Target, 8-oxo-dGTP diphosphatase from Myxococcota: MSEQTRKRTLVVAGLMAQDGRVLITQRRADQALPLQWEFPGGKVESGEAPTAALARELTEEIGVTVEVGRIWEVLFHAYPAFDLVMLVYACRIVSGEPRAVEVADVQWVETTRLHEWDILPADRPLVERLVAEGVP

Starting nanobody (VHH), numbered sequentially along the chain: EVQLVESGGGVVQPGRSLRLSCAASGFTISDYYMHWVRQAPGKGLEWIGWIDYEGDTRYNPSLKSLVTISRDDSTNTLYLQMNSLRAEDTAIYYCARDDNPYDEEPYDYWGKGTLVTVSS

This is the structural model for those sequences.
Amino acid sequence: MSEQTRKRTLVVAGLMAQDGRVLITQRRADQALPLQWEFPGGKVESGEAPTAALARELTEEIGVTVEVGRIWEVLFHAYPAFDLVMLVYACRIVSGEPRAVEVADVQWVETTRLHEWDILPADRPLVERLVAEGVP
Amino acid sequence: EVQLVESGGGVVQPGRSLRLSCAASGFTISDYYMHWVRQAPGKGLEWIGWIDYEGDTRYNPSLKSLVTISRDDSTNTLYLQMNSLRAEDTAIYYCARDDNPYDEEPYDYWGKGTLVTVSS
């Protein structure tokens, strides 16, 4: 089967760090992979730049305005039916306080304790890097 | 044609256990996230748990100690084991397929459901 018939899903995620903690969000109960935890973000829509997608998703999900910085990590995860490419950007909150708008919960978590949270499989390599290297 | 058929529902006494089955056809269940979801009378959908293509499971925290999801790849069948059933577990139980967890729609195919009634 050629690569052209296999779907690729492009997502962006924001890495926001403060005092040795990073921000994670819990997926809603009515979403796919319900109640699991992830770094906040979402799909890049057609015609949308990745940094614009991330800013939009963070406003929608947790009510903050961010400065999207440099890319920190690119993750790849092969699901049976599609490939996931995740662009992880370092982000700084410039206004607003994180709150659960379109997510079930929002938490600041010490990087050394991320393994205690039920993190989505695709995000786990980011967790491993954060534990090993600390916040950017 | 993708089909999911649940079975094993019925009337059961409180405190008993019950195992539900979901026979899948038209696809290989080990290639997808497969879910169990229930709907109690007059309530919305409640997610029970999933099993992924590697056999790892995750559960709704409120149900974690009461349920177990498993899969038999040789029969293409998904199972839900429920223990210590209570009246509040009365619901229609559905299995559902999830082909891309990053799509906005959580499930692309559903079974017809099987009714479980917990009644003395």

Every structure and binding outcome described here is a computational prediction, not a measurement.

## Design 1

Asp31→Trp + Asn100→Leu + Tyr102→Val moves predicted binding downward from the starting nanobody, which remains the parent sequence. In the parent, binder Asn100 hydrogen-bonds to target Thr9, binder Tyr102 rests against target Val11, Tyr79, Phe82 and Leu84, and binder Asp31 only grazes the target. The variant cannot be placed reliably. Leucine cannot form that hydrogen bond and valine covers less surface than tyrosine, but no single mutation can be blamed.

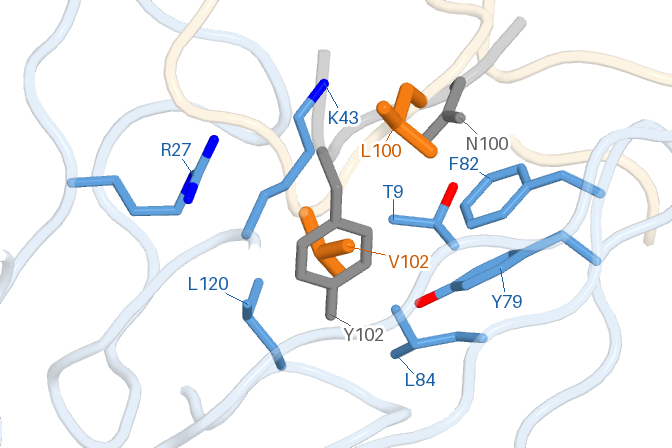
Tyr102→Val and Asn100→Leu, with old side chains in gray, new ones in orange, and target residues including Thr9, Tyr79, Phe82 and Leu84 in blue. Throughout, dashed lines are the polar contacts of just the one model drawn; the discussion ignores those that don't recur across predictions.

## Design 2

With Tyr33→Phe, predicted binding stays about where it was, and the parent sequence is kept. Either ring at this CDR1 position lies against target Leu33 and Tyr79, which suggests that the ring makes the contact and the hydroxyl adds little.

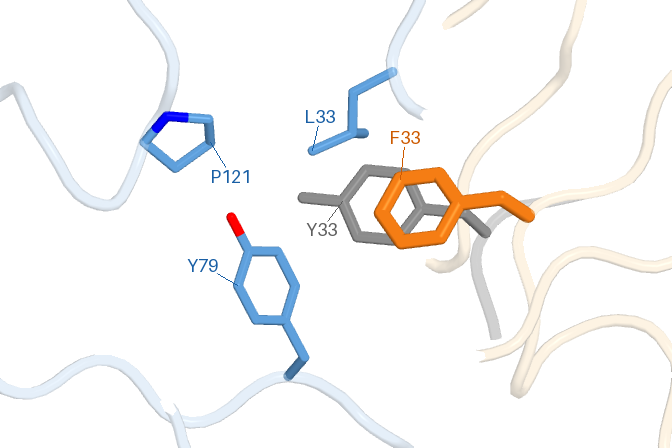
Tyr33→Phe beside target Leu33, Tyr79 and Pro121.

## Design 3

The Ile29→Phe + Tyr53→His + Asn100→Asp variant is predicted to bind about as tightly as the parent sequence and is not adopted. Binder Asp100 keeps the hydrogen bond to target Thr9 and adds a salt bridge to target Lys7. Binder His53 retains target Pro80 but loses the tyrosine's contacts with His77 and Tyr79. Binder position 29 makes no stable contact either way. The gains and losses may cancel.

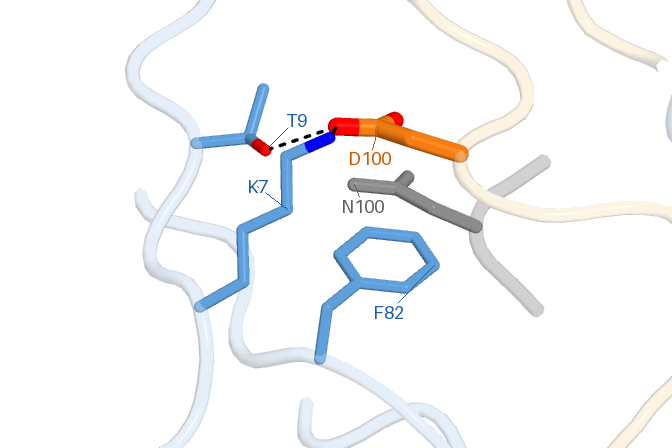
Asn100→Asp with target Lys7, Thr9 and Phe82.

## Design 4

For Tyr53→Val, the direction of predicted binding is downward, so the mutation is dropped. The CDR2 tyrosine hydrogen-bonds to target His77 and leans on Tyr79 and Pro80, whereas the valine variant has no dependable docking arrangement. A short, branched side chain probably cannot cover this patch as a ring does.

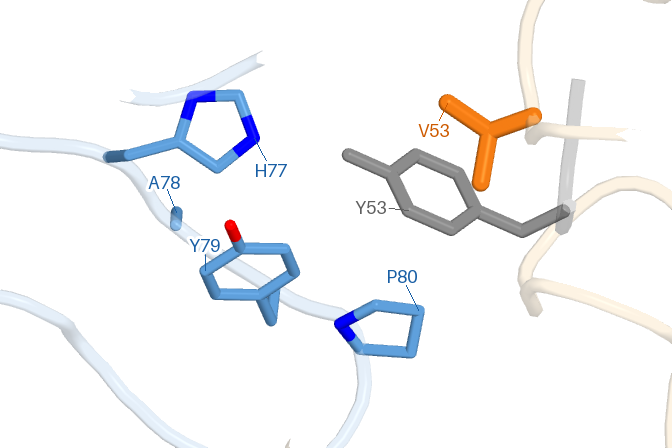
Tyr53→Val near target His77, Ala78, Tyr79 and Pro80.

## Design 5

With Arg58→Glu, modelled binding goes down, and the parent sequence stands. Arg58, in the binder's CDR2, touches target Gln36 and forms a salt bridge with Asp118, although the target's positive Arg124 is also close. The variant yields no trustworthy complex. Glutamate would put a negative charge beside Asp118, and any attraction to Arg124 apparently fails to compensate.

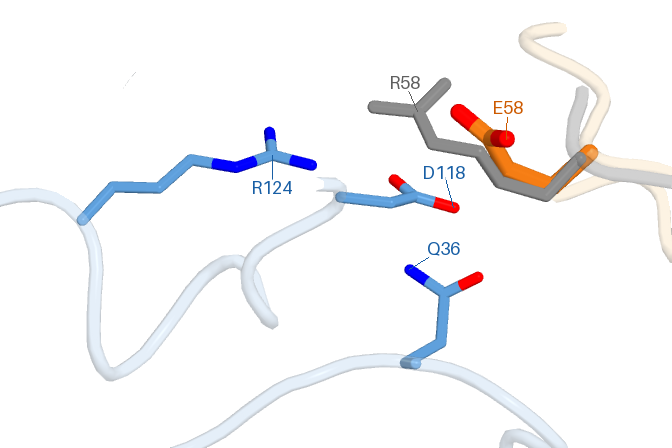
Arg58→Glu with target Gln36, Asp118 and Arg124.

## Design 6

The Tyr33→Phe + Asp99→Gly + Pro106→Met variant is predicted to bind more tightly than the parent sequence and replaces it. In CDR3, Met106 lies along target loop residues Asp30 and Gln31, where proline met Gln31 and Ala32. Binder Phe33 keeps the tyrosine's contacts, and Gly99, like the aspartate, only skims target Ala81 and Phe82.

Elsewhere, binder Arg58 trades its salt bridge for hydrogen bonds to target Gln36 and the Ile119 backbone, and binder Tyr102 leaves target Val11. Adding glycine and removing proline may let CDR3 settle differently, though this design does not separate their effects.

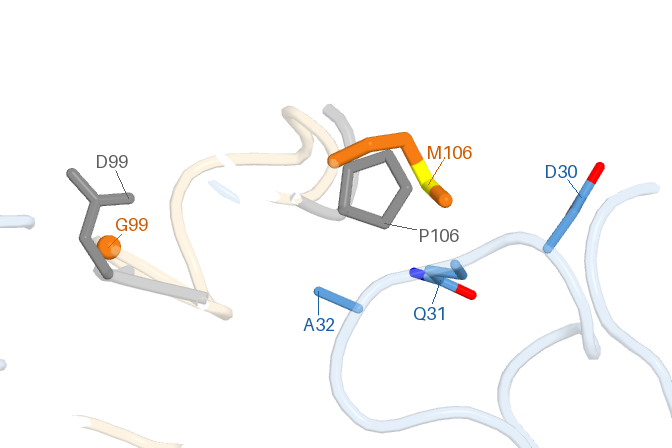
Pro106→Met and Asp99→Gly with target Asp30, Gln31 and Ala32.

## Design 7

Arg58→Tyr + Asn100→Gly + Glu105→Arg sends predicted binding sharply downward and is discarded. No reliable placement emerges. Tyrosine is unlikely to reproduce the arginine's hydrogen bonds to target Gln36 and Ile119, and glycine has no side chain to offer target Thr9 or Phe82. The third mutation reverses a charge at the rim, near target Ala32. Any of these could contribute.

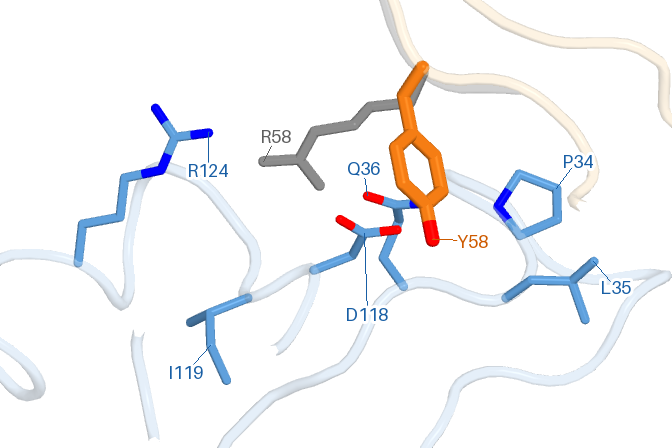
Arg58→Tyr, overlaid on the parent's pose, with target residues including Gln36, Asp118, Ile119 and Arg124.

## Design 8

With Tyr53→His, predicted binding goes up, and this variant becomes the parent sequence. Histidine stays against target Tyr79 and Pro80 but gives up the hydrogen bond to His77. Binder Arg58 shifts its packing from target Asp118 to Pro121, and binder Asp103 loses its salt bridge to target Lys7. Taken with the valine result, this suggests that a ring at position 53 matters more than the hydrogen bond. The contacts do not explain why histidine comes out ahead.

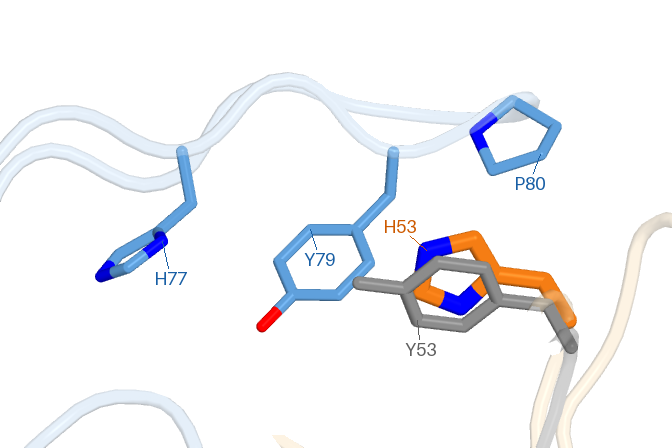
Tyr53→His beside target His77, Tyr79 and Pro80.

## Design 9

The Met106→Pro variant is expected to bind far less tightly than the parent sequence, so methionine stays. Proline touches target Ala32 in place of Asp30 and Gln31. Binder His53 also loses target Tyr79, and binder Arg58 returns from its hydrogen bonds to the salt bridge with target Asp118. This reversion isolates one mutation from design 6 and supports a role for methionine, perhaps through its reach or its freer backbone.

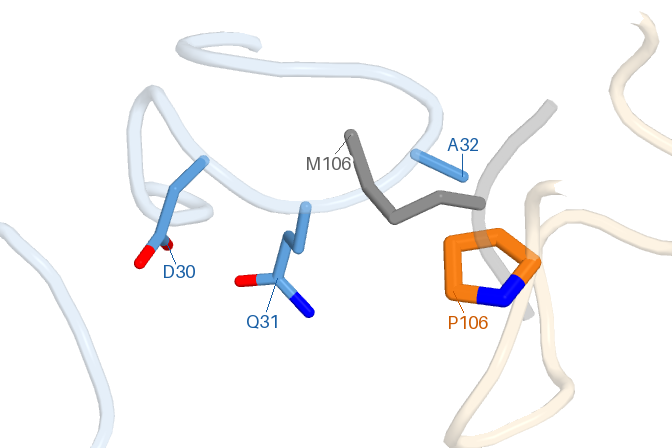
Met106→Pro next to target Asp30, Gln31 and Ala32.

## Design 10

For Asp108→Ser, the direction of computed binding is steeply downward, and the parent sequence is kept. This CDR3 aspartate has no lasting contact with the target, yet without it the binder cannot be docked with confidence. Interface contacts do not explain the loss; the residue may help hold the loop in shape.

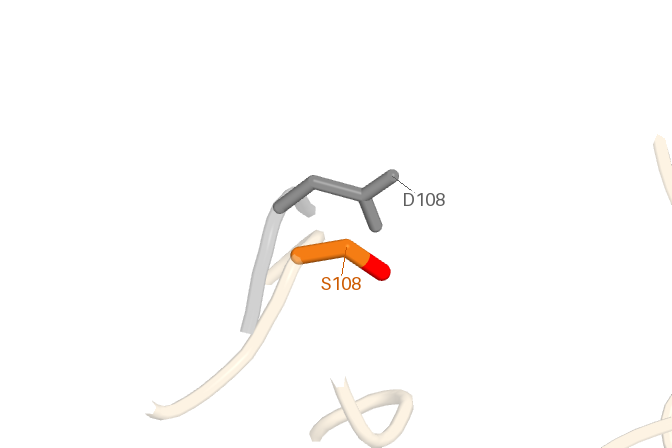
Asp108→Ser, with no target residue close enough to draw.

## Design 11

With His53→Tyr + Met106→Pro + Asp108→Ser, predicted binding falls a long way, and nothing is carried forward. Binder position 53 loses target Tyr79, position 106 loses target Asp30, and position 108 still makes no stable contact. Binder Trp50 and Arg58 also come away from target Leu33 and Gln36, respectively. Each mutation goes against an earlier single-position comparison, and combining them brings no rescue.

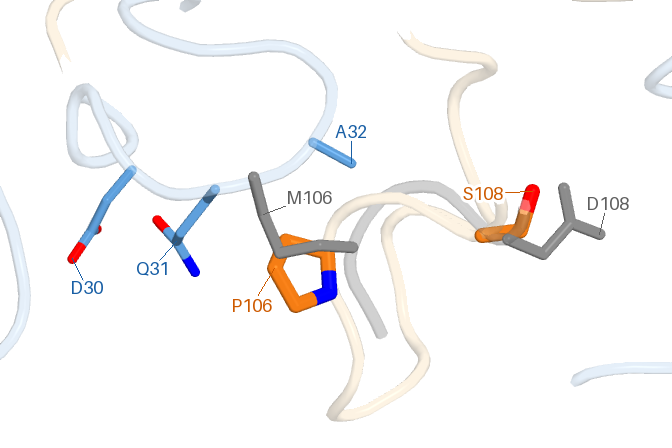
Met106→Pro and Asp108→Ser with target Asp30, Gln31 and Ala32.

## Design 12

The Asp98→Asn variant is modelled to bind more tightly than the parent sequence and takes its place. Neither side chain at this CDR3 position contacts the target consistently. However, binder framework residue Pro61 now meets target Leu35, and binder Met106 extends its contact to target Ala32. The mutation removes a charge with little change in size, so the benefit is probably indirect, perhaps a small adjustment in how the loop sits.

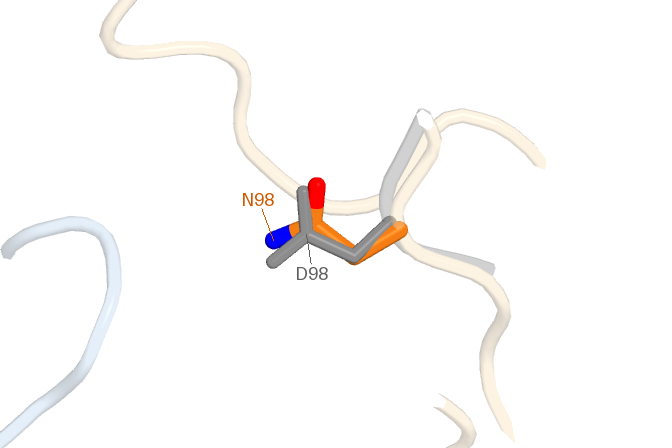
Asp98→Asn, with no target residue near enough to be shown.

## Design 13

Pro101→Met moves predicted binding strongly downward and is not kept. Methionine preserves this CDR3 proline's contacts with target Leu33 and Phe82, and adds Tyr79 and a backbone hydrogen bond to Arg27. Meanwhile, binder Asn60 and Pro61 lose target Leu35, and binder Tyr102 loses target Leu33. Proline's rigidity may position the wider interface in a way that local gains cannot replace.

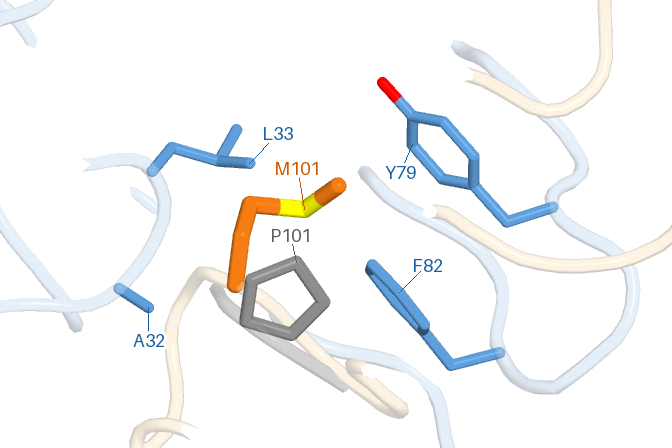
Pro101→Met among target Ala32, Leu33, Tyr79 and Phe82.

## Design 14

When Met106→Pro is made with Asn98 present, predicted binding drops sharply, and the parent sequence stands. Proline keeps target Gln31 and Ala32 but misses Asp30. The binder's framework contacts from Asn60 and Pro61 to target Leu35 also disappear. Proline has not reached Asp30 in any design, which fits a need for a longer side chain here.

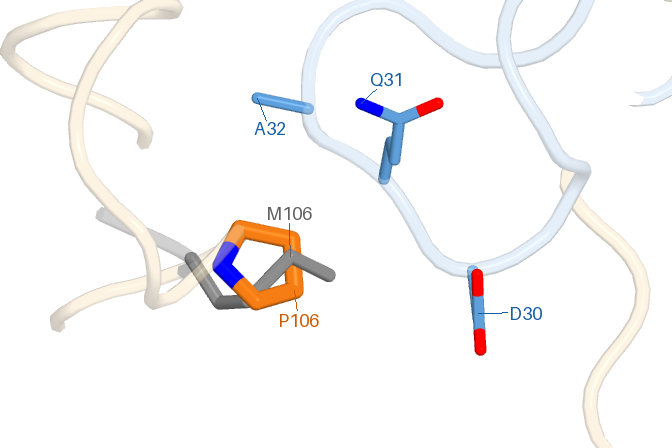
Met106→Pro alongside target Asp30, Gln31 and Ala32.

## Design 15

The Asp108→Ser variant, now also carrying Asn98, is predicted to bind much less tightly than the parent sequence and is dropped. Position 108 again has no stable target contact, but binder Asp31, His53 and Pro61 lose target Pro80, Tyr79 and Leu35, respectively. Such scattered losses fit a structural role for the aspartate within the binder.

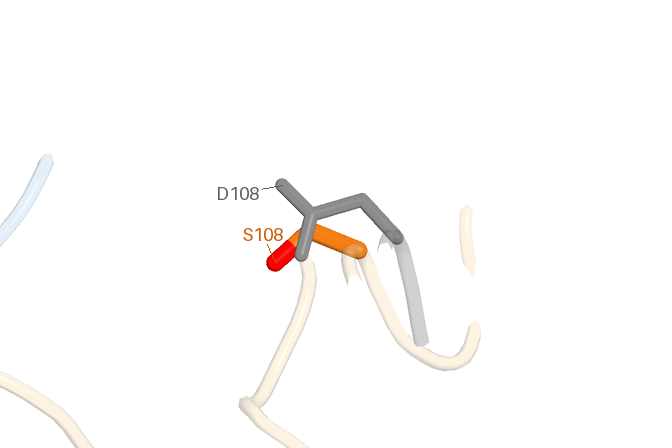
Asp108→Ser, with no target residue within drawing range.

## Design 16

For Ser30→Leu + Asp103→Ser + Tyr107→Phe, predicted binding heads far downward, leaving the parent sequence unchanged. In this parent, binder Asp103 forms salt bridges with target Lys7 and Lys43, while serine holds no steady contact. Binder positions 30 and 107 are marginal to the interface, though binder Arg58 also loses its hydrogen bond to target Ile119. Losing the lysines is a plausible cause, but it is not isolated.

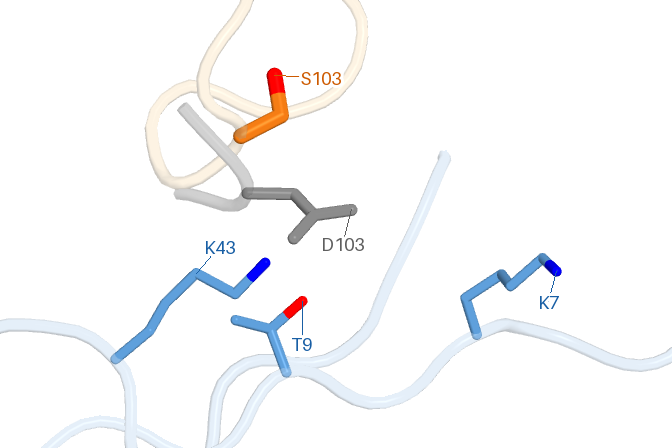
Asp103→Ser with target Lys7, Thr9 and Lys43.

## Design 17

With Ser30→Phe + Pro101→Tyr + Met106→Glu, expected binding goes down a great deal, and the variant is set aside. Binder Tyr101 keeps target Leu33 but swaps Phe82 for Leu120. Binder Glu106 loses the target's Asp30–Ala32 stretch, possibly repelled by Asp30, and binder Phe30 finds no stable partner. Positions 101 and 106 have each been sensitive alone, so either could account for the fall.

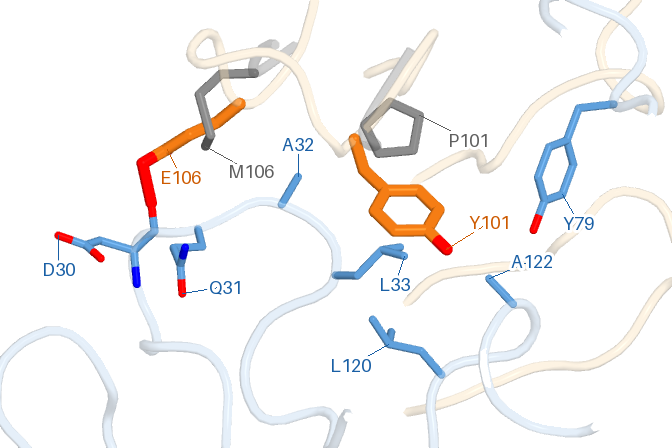
Pro101→Tyr and Met106→Glu with target residues including Asp30, Gln31, Ala32, Leu33 and Leu120.

## Design 18

The Asp103→Asn variant is predicted to bind about as tightly as the parent sequence, which is retained. A hydrogen bond to target Lys43 replaces the salt bridges to Lys7 and Lys43. The charge therefore seems dispensable when a polar side chain still reaches Lys43.

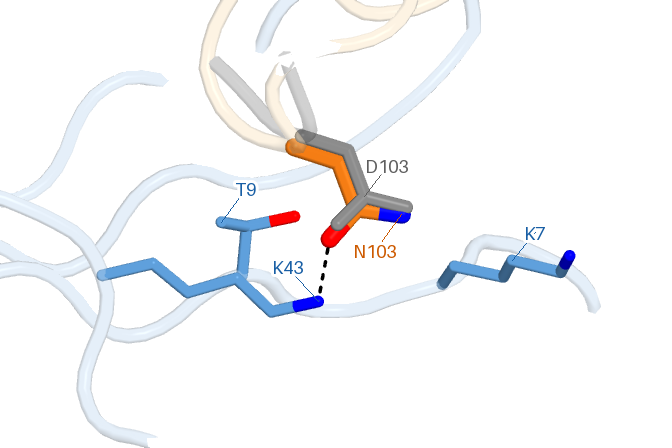
Asp103→Asn beside target Lys7, Thr9 and Lys43.

## Final sequence

The best overall is design 12, which carries Tyr33→Phe + Tyr53→His + Asp98→Asn + Asp99→Gly + Pro106→Met. It is predicted to bind far better than the starting nanobody, and its interface is modelled with confidence.

Sequence: EVQLVESGGGVVQPGRSLRLSCAASGFTISDYFMHWVRQAPGKGLEWIGWIDHEGDTRYNPSLKSLVTISRDDSTNTLYLQMNSLRAEDTAIYYCARNGNPYDEEMYDYWGKGTLVTVSS

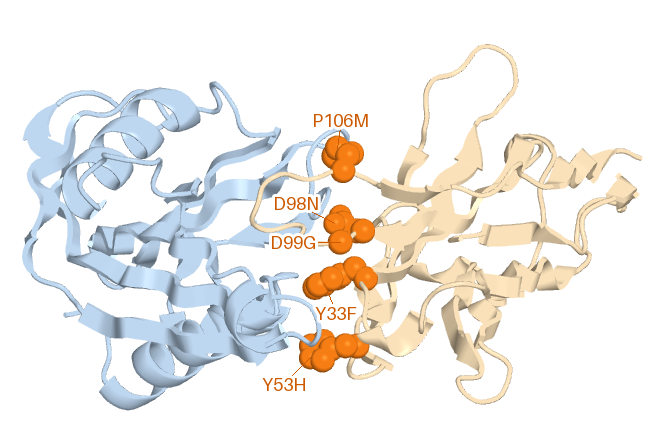
The whole final complex, with the target in pale blue, the binder in pale orange, and side chains that differ from the start as orange spheres.

## What the target wants from a binder

The predictions favor rings against the target's nonpolar patches. Binder Phe33 and His53 cover target Leu33, Tyr79 and Pro80, while binder Pro101 and Tyr102 cover target Leu33, Phe82 and Leu84. Binder Trp47, Trp50 and Pro61, never mutated, line the target's Leu33–Leu35 stretch. Binder position 33 accepts tyrosine or phenylalanine, and position 53 does best with histidine among the residues tried.

Around these patches, the models favor binder Arg58 toward target Gln36, Asp118 and Ile119, a hydrogen-bonding residue at 100 for target Thr9, aspartate or asparagine at 103 for target Lys43, and methionine at 106 along target Asp30–Ala32. Binder Asn98 and Asp108 are also favored, apparently for indirect reasons.

The predictions argue against valine at binder position 53, glutamate at 58, proline at 106, serine at 108, and replacing Pro101. A new contact alone is a poor guide: the backbone hydrogen bond to target Arg27 recurs in designs with much weaker predicted binding.